User: Which surface of Allobacillus acyl-CoA thioesterase does this minibinder cover?

Target: MKQISYIPNFEEWKKEFTYYIPIKVRFSETDMFGHVNNVSTFIYFEEARTSFIEEHKIFGELTGSVENVPVVSDLQCDYLKQMYFGQTIKLYCKIQQLGRSSMDIHYMATDEKDDICLTGRGRVVQINAKTGKSTPFSEEQLKIMESTKD

Starting binder: MELTNRNRYGDVARRMRIEADPDDFDSIRVSIEPLVDVDEETRRRLARDARELAERLRALARELGGSPGFALLFIDKLMRRLVEEEGFELR

This is the structural model for those sequences.
Amino acid sequence: MKQISYIPNFEEWKKEFTYYIPIKVRFSETDMFGHVNNVSTFIYFEEARTSFIEEHKIFGELTGSVENVPVVSDLQCDYLKQMYFGQTIKLYCKIQQLGRSSMDIHYMATDEKDDICLTGRGRVVQINAKTGKSTPFSEEQLKIMESTKD
Amino acid sequence: MELTNRNRYGDVARRMRIEADPDDFDSIRVSIEPLVDVDEETRRRLARDARELAERLRALARELGGSPGFALLFIDKLMRRLVEEEGFELR
Repeated sequence: MKQISYIPNFEEWKKEFTYYIPIKVRFSETDMFGHVNNVSTFIYFEEARTSFIEEHKIFGELTGSVENVPVVSDLQCDYLKQMYFGQTIKLYCKIQQLGRSSMDIHYMATDEKDDICLTGRGRVVQINAKTGKSTPFSEEQLKIMESTKD
Repeated sequence: MELTNRNRYGDVARRMRIEADPDDFDSIRVSIEPLVDVDEETRRRLARDARELAERLRALARELGGSPGFALLFIDKLMRRLVEEEGFELR
């Protein structure tokens, strides 16, 4: 197994994931050879992240009056095993580390045999929608985010 | 011309990273690094793919950058637009 710098202890890291969404790989997400293309994987990350945030109301109701919004400033994906049209994968995500106004989210995709196909990470910054500037997480947000680690 | 980050005989284990300063669309950077030992042709292919994706993302950001609220539609939204509306693939 190649060492992945943001995963210092692979077995412990893997066990920390509890939240996932199922994604059935669609034809439009694959190339002419039936393999999921590089770019589509970041769409999977977005879907899992958005579902996770909504499930836990980390930013309140995203469809209501939203003062603070999550903005992604970087993304990284390690492609370890090819994914194919017709597979159903589990796309896990979790909050790995919290900063004052940002969080690192980690991702893992597994196939139907529970083999890891992808790992990834990305930084999310809380931005005030009116000012466009980063803003610290509230105490309520921090409590919610810490509770997702259990 | 043929993009070869995928082929019939298997893909190379690799790392893709996309990052940018939201305030500077020209700062969008893409890298693709092999996670296994690879030959020179494969290294050149991965570097070419990274350049092509970065160029496309920067072009799309410049096209959309004058829109109200675009600064909040960062890397994720660029990627979604590229895949879903443009049909982009690395080949």

Expert: It covers a strand edge, target Ser73 to Tyr79, and a neighboring helix bearing Val39, Phe42 and Ile43. The binder's first strand pairs with that edge, and its second helix lies against the target helix. All structures and binding changes here are computed, with no measurement to confirm them.

User: What does p.Met16Arg + p.Ala20Gly do to the binder?

Expert: Both positions form backbone hydrogen bonds with the target strand, and binder Met16 also touches target Asn38, Phe42 and Tyr79. The mutant is predicted to destabilize the complex greatly. No reliable binding arrangement emerges. A charge among aromatic rings and a more flexible strand could both contribute.

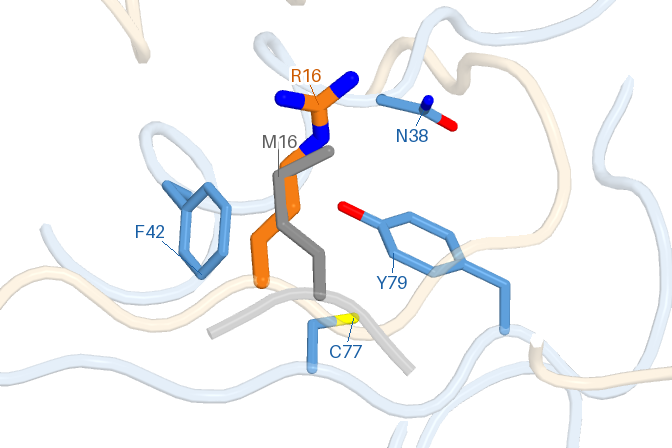
Binder p.Met16Arg, overlaid on the earlier pose near target Asn38, Phe42 and Tyr79, with the old side chain gray, the new one orange and target residues blue. The close-ups each come from a single predicted structure, whose polar contacts are dashed; the text counts only contacts that most of the models share.

User: And p.Val83Leu?

Expert: Binder Val83, in the second helix, touches target Val39. The mutation is computed to be favorable and enters the parent sequence. Leucine also reaches target Ile43, probably covering this hydrophobic patch more fully. The binder shifts, and its Leu73 gains a backbone hydrogen bond to target Pro70.

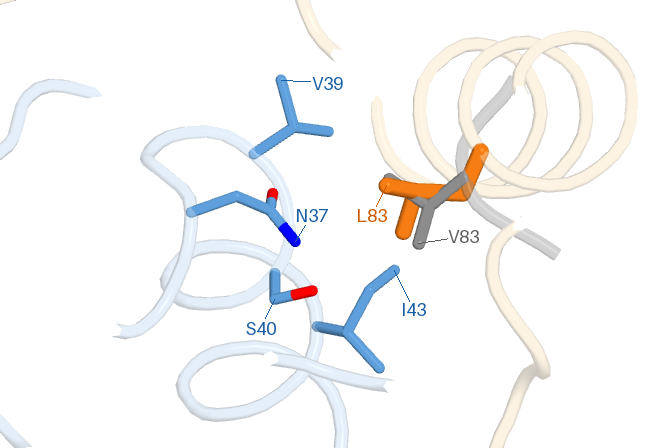
Binder p.Val83Leu near target Val39 and Ile43.

User: What about p.Arg14Phe?

Expert: Binder Arg14, in the first strand, hydrogen-bonds to target Asn38 and pairs with target Tyr79. The mutation is predicted to be harmless but brings no clear gain, so the parent sequence stays. Phenylalanine touches both residues and keeps the backbone pairing, perhaps offsetting the lost hydrogen bond.

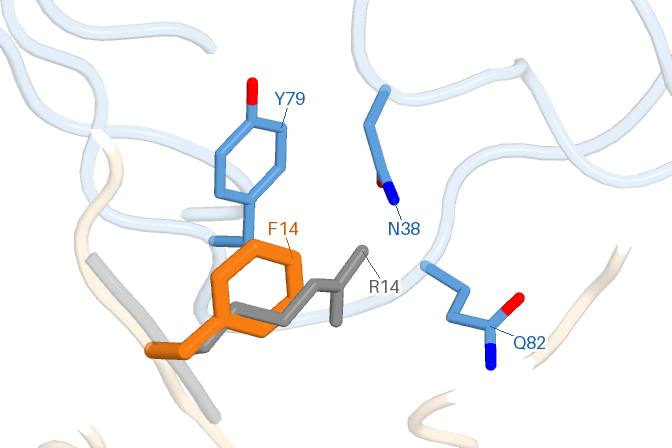
Binder p.Arg14Phe near target Asn38, Tyr79 and Gln82.

User: How does p.Arg14Phe + p.Ser67Glu fare?

Expert: Binder Arg14 has the contacts just described, while Ser67 sits in a loop without a lasting target partner. The predicted effect is positive, and both mutations join the parent sequence. Binder Phe14 stays against target Tyr79, and binder Pro22 now meets target Ser73 and Val125. Since Phe14 alone is neutral, Glu67 appears to matter, at least in this combination, though it makes no persistent contact that explains why.

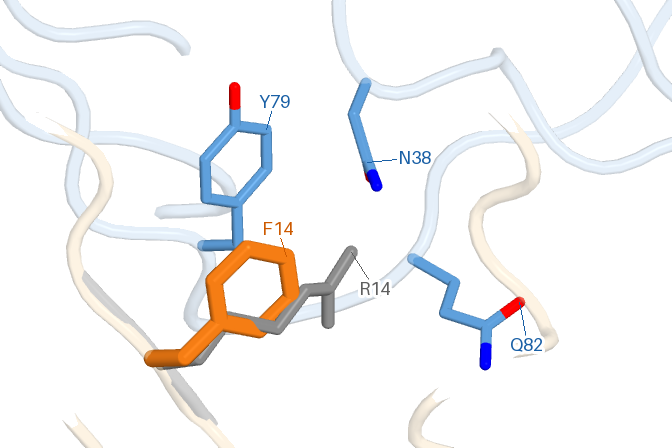
Binder p.Arg14Phe in the double mutant, near target Asn38, Tyr79 and Gln82.

User: What happens with p.Leu82Tyr?

Expert: Binder Leu82, in the second helix, rests against target Val39. The mutation is computed to be unfavorable. Tyrosine keeps that contact, but binder loops lose contacts with target Phe33, Ser73 and Gln82, suggesting that the larger ring nudges the binder aside.

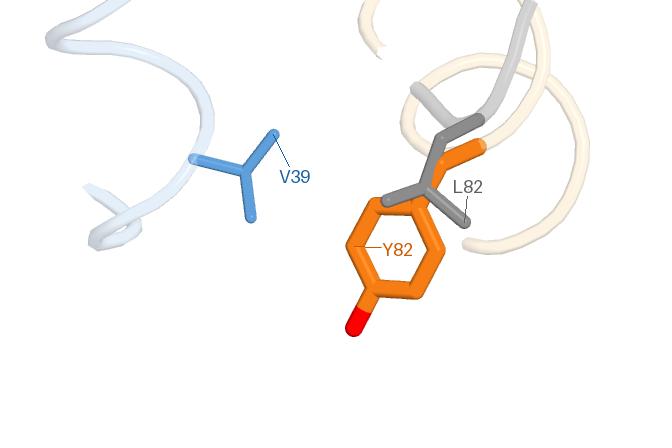
Binder p.Leu82Tyr beside target Val39.

User: And p.Asn7Glu?

Expert: Binder Asn7, in a loop, touches target Phe33 and hydrogen-bonds to target His35. The predicted effect is neutral, and the mutation is not kept. Glutamate retains only the Phe33 contact, so that hydrogen bond may contribute little.

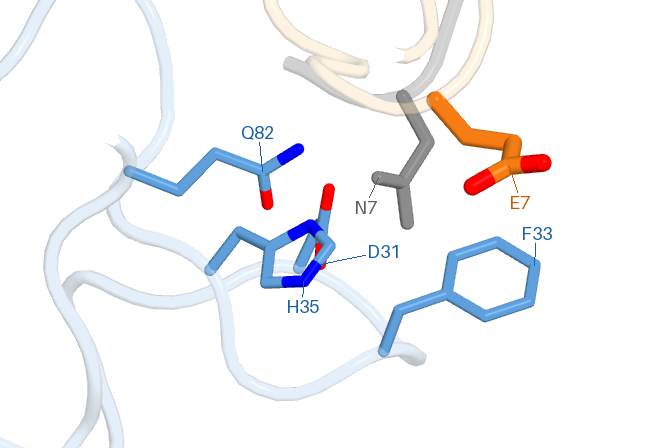
Binder p.Asn7Glu near target Phe33 and His35.

User: What does p.Ala20Phe do?

Expert: Binder Ala20 pairs with target Ser73 through the backbone. The mutation is predicted to be harmful. Phenylalanine keeps the bond and leans on target Val72 and Ser73, but binder Pro22 leaves target Ser73 and Val125. The ring may crowd the adjoining loop.

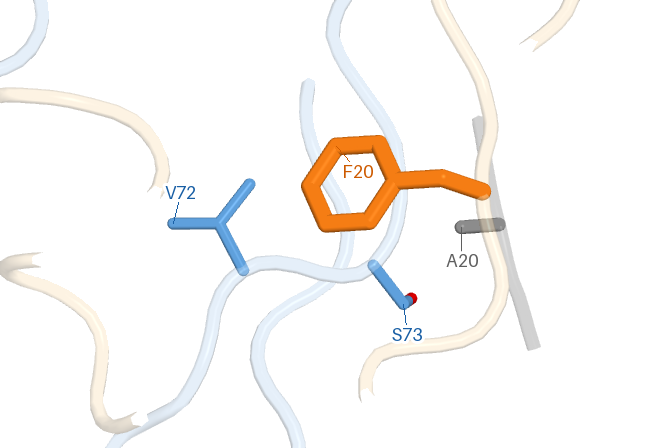
Binder p.Ala20Phe beside target Val72 and Ser73.

User: How about p.Met16Tyr + p.Leu73Ile?

Expert: Binder Met16 touches target Phe42 and pairs with target Cys77, while binder loop residue Leu73 bonds to the backbone of target Pro70. The mutant is predicted to destabilize the complex. Tyrosine adds a hydrogen bond to target Asn38 and contact with target Tyr79, but isoleucine loses Pro70 and only grazes target Val71. Binder Ile75 also loses its backbone bond to target Val72. The lost pairing may outweigh the gains, though neither mutation can be singled out.

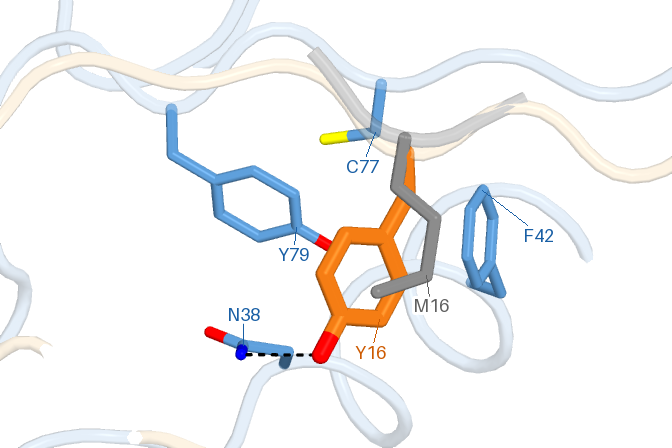
Binder p.Met16Tyr among target Asn38, Phe42, Cys77 and Tyr79.

User: And p.Ala20Gln + p.Phe88Gln?

Expert: Binder Ala20 pairs with target Ser73, and binder loop residue Phe88 lies against target Glu29 and Asn37. The predicted effect is negative. Binder Gln20 preserves the pairing, but Gln88 finds no stable partner and Pro22 loses its contacts. Removing the ring, enlarging position 20, or both could be responsible.

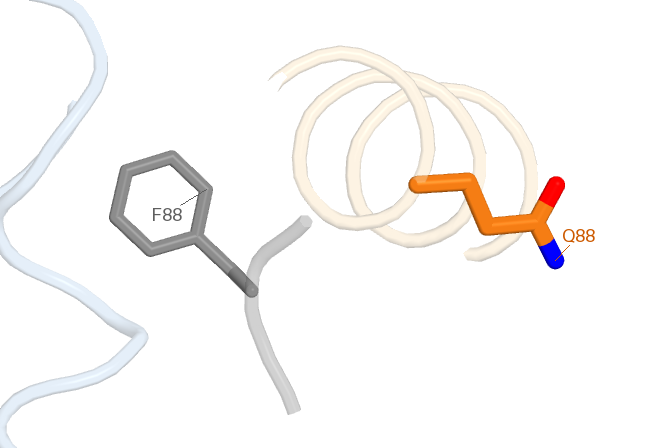
Binder p.Phe88Gln, with the old binder overlaid on the new pose and no target residue near enough to draw.

User: What happens with p.Leu83Asp?

Expert: Binder Leu83 covers target Val39 and Ile43. The mutation is computed to be strongly unfavorable. Aspartate touches only Ile43, and a short, charged side chain is probably costly to strip of water on this nonpolar patch. That fits leucine's predicted advantage over the smaller valine.

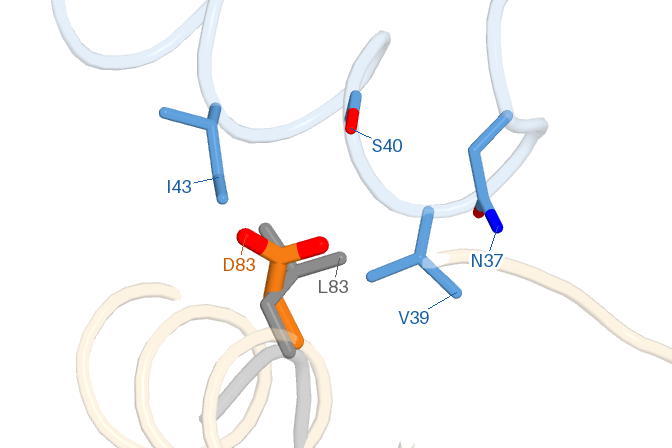
Binder p.Leu83Asp near target Val39 and Ile43.

User: What about p.Arg6Tyr + p.Arg91Lys?

Expert: Binder loop residue Arg6 touches target His35 and Gln82. The binder's terminal Arg91 forms salt bridges with target Glu29 and Glu47, bonds to the backbone of target Lys24, and touches target Arg26, Ile43 and Tyr44. The pair is predicted to be harmful. Tyrosine keeps both contacts, whereas lysine merely brushes Arg26. This suggests that charge alone cannot replace arginine's branched hydrogen-bonding group, although the tyrosine may share the blame.

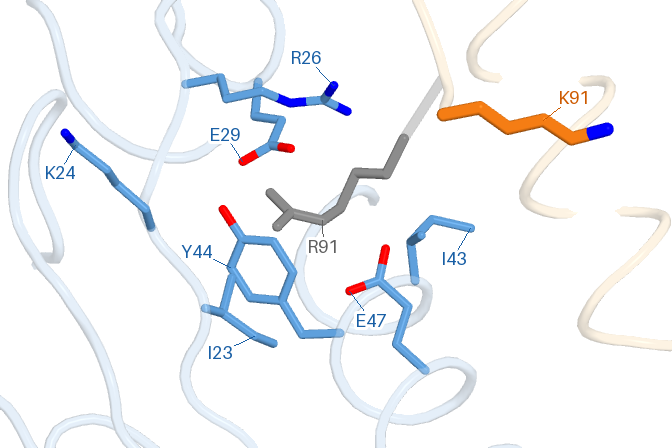
Binder p.Arg91Lys with target Lys24, Arg26, Glu29 and Glu47.

User: And p.Leu35Met + p.Arg91Glu?

Expert: Binder Leu35, in a loop, pairs with target Lys2 and touches target Asp78, while binder Arg91 bridges the two target glutamates. The mutant is predicted to destabilize the complex severely. Methionine adds contacts with target Met1, Ile4 and Leu80. Glutamate forms a salt bridge with target Arg26 but loses the rest of the arginine's network. Charge reversal at an acidic site is a plausible cause, but it is not tested alone.

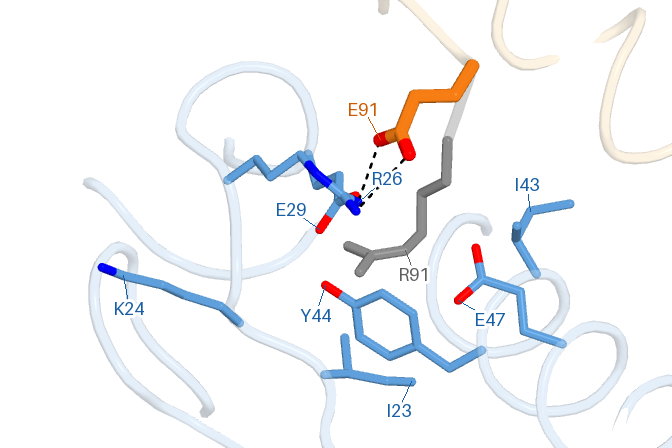
Binder p.Arg91Glu with target Lys24, Arg26, Glu29 and Glu47.

User: How does p.Ile75Val + p.Met79Ile fare?

Expert: In the binder's second helix, Ile75 lies along target Val72 to Leu75, and Met79 touches target Val39 and Phe42. The mutant is computed to be unfavorable. Valine loses target Asp74, and isoleucine trades target Val39 for Ile43. These shorter side chains may fill the space between the target's strand and helix less well, with each one's share unknown.

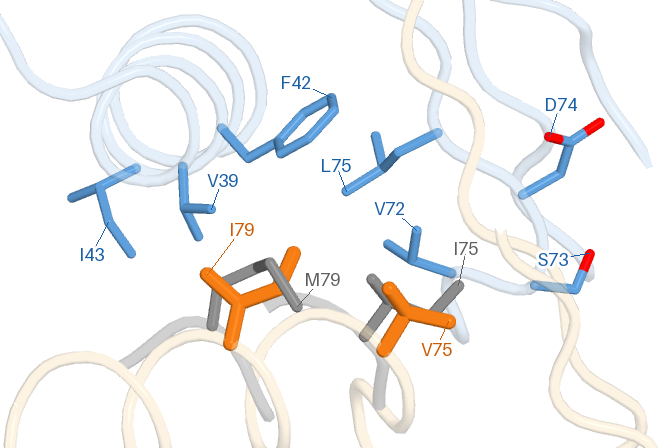
Binder p.Ile75Val + p.Met79Ile near target Val39, Phe42, Ile43 and Val72 to Leu75.

User: What does p.Phe74Met do?

Expert: Binder Phe74, in the same helix, rests on target Val71. The predicted effect is strongly negative. Methionine still reaches Val71, but binder Leu72 loses contact with target Pro70, and binder Leu73 loses its backbone bond there. The rigid ring may brace this neighboring loop.

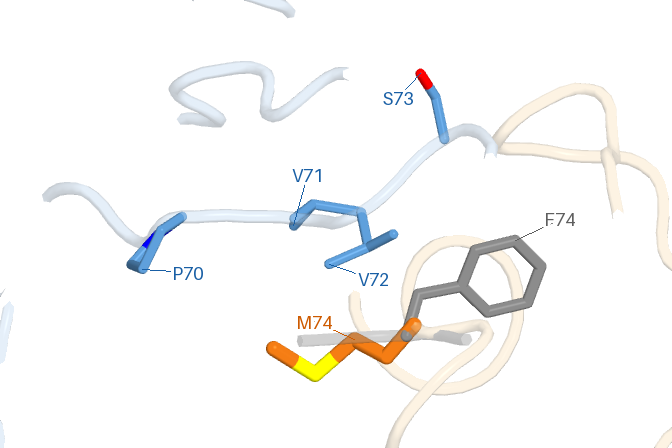
Binder p.Phe74Met beside target Pro70 to Ser73.

User: And p.Asp76Ile?

Expert: Binder Asp76, also in that helix, forms a salt bridge with target Arg49 while sitting near the negative charge of target Glu46. The mutation is predicted to be very harmful. Isoleucine still touches Glu46, but the bridge disappears, as does the backbone bond to target Pro70. Pairing with Arg49 probably matters more than relieving any repulsion.

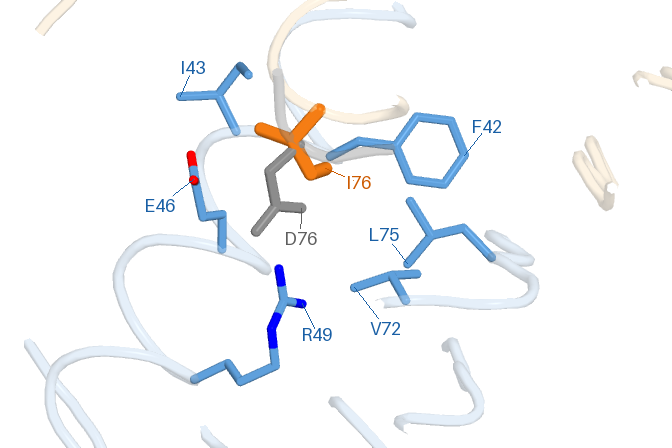
Binder p.Asp76Ile near target Glu46, Arg49 and Val72.

User: Which design is best overall?

Expert: The mutant carrying p.Arg14Phe + p.Ser67Glu + p.Val83Leu is computed to be far more favorable than the start, and its interface is modelled with confidence.

Its sequence: MELTNRNRYGDVAFRMRIEADPDDFDSIRVSIEPLVDVDEETRRRLARDARELAERLRALARELGGEPGFALLFIDKLMRRLLEEEGFELR

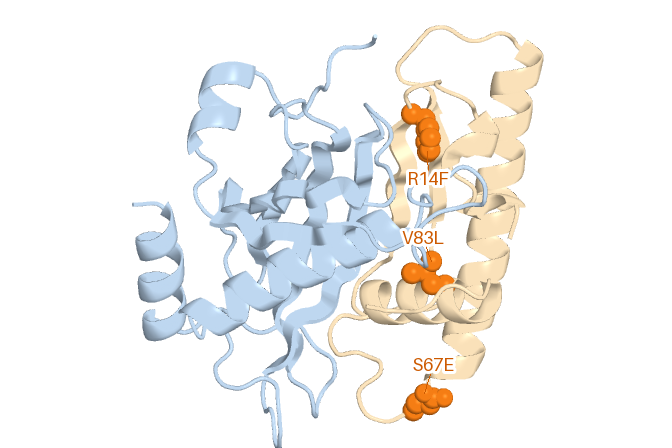
The whole complex, with the target pale blue, the binder pale orange and side chains that differ from the start as orange spheres.

User: What does this target want from a binder?

Expert: The predictions favor a binder strand, positions 14 to 20, paired with target Ser73 to Tyr79. Position 14 accepts arginine or phenylalanine. Methionine at 16 and alanine at 20 fare best, though most alternatives come with a second mutation.

In the binder's helix, they favor leucine at 83 over target Val39 and Ile43, supported by hydrophobic Phe74, Ile75, Met79 and Leu82. Around this core, they favor binder Asp76 facing target Arg49 and, less certainly, binder Arg91 bridging target Glu29 and Glu47. Binder Glu67 appears helpful alongside Phe14, for unclear reasons.

They disfavor charge on the hydrophobic patch, bulky rings at binder positions 20 and 82, and loss of the ring at 74 or the acid at 76. Extra local contacts tend to bring no predicted benefit when the binder loses its hold elsewhere.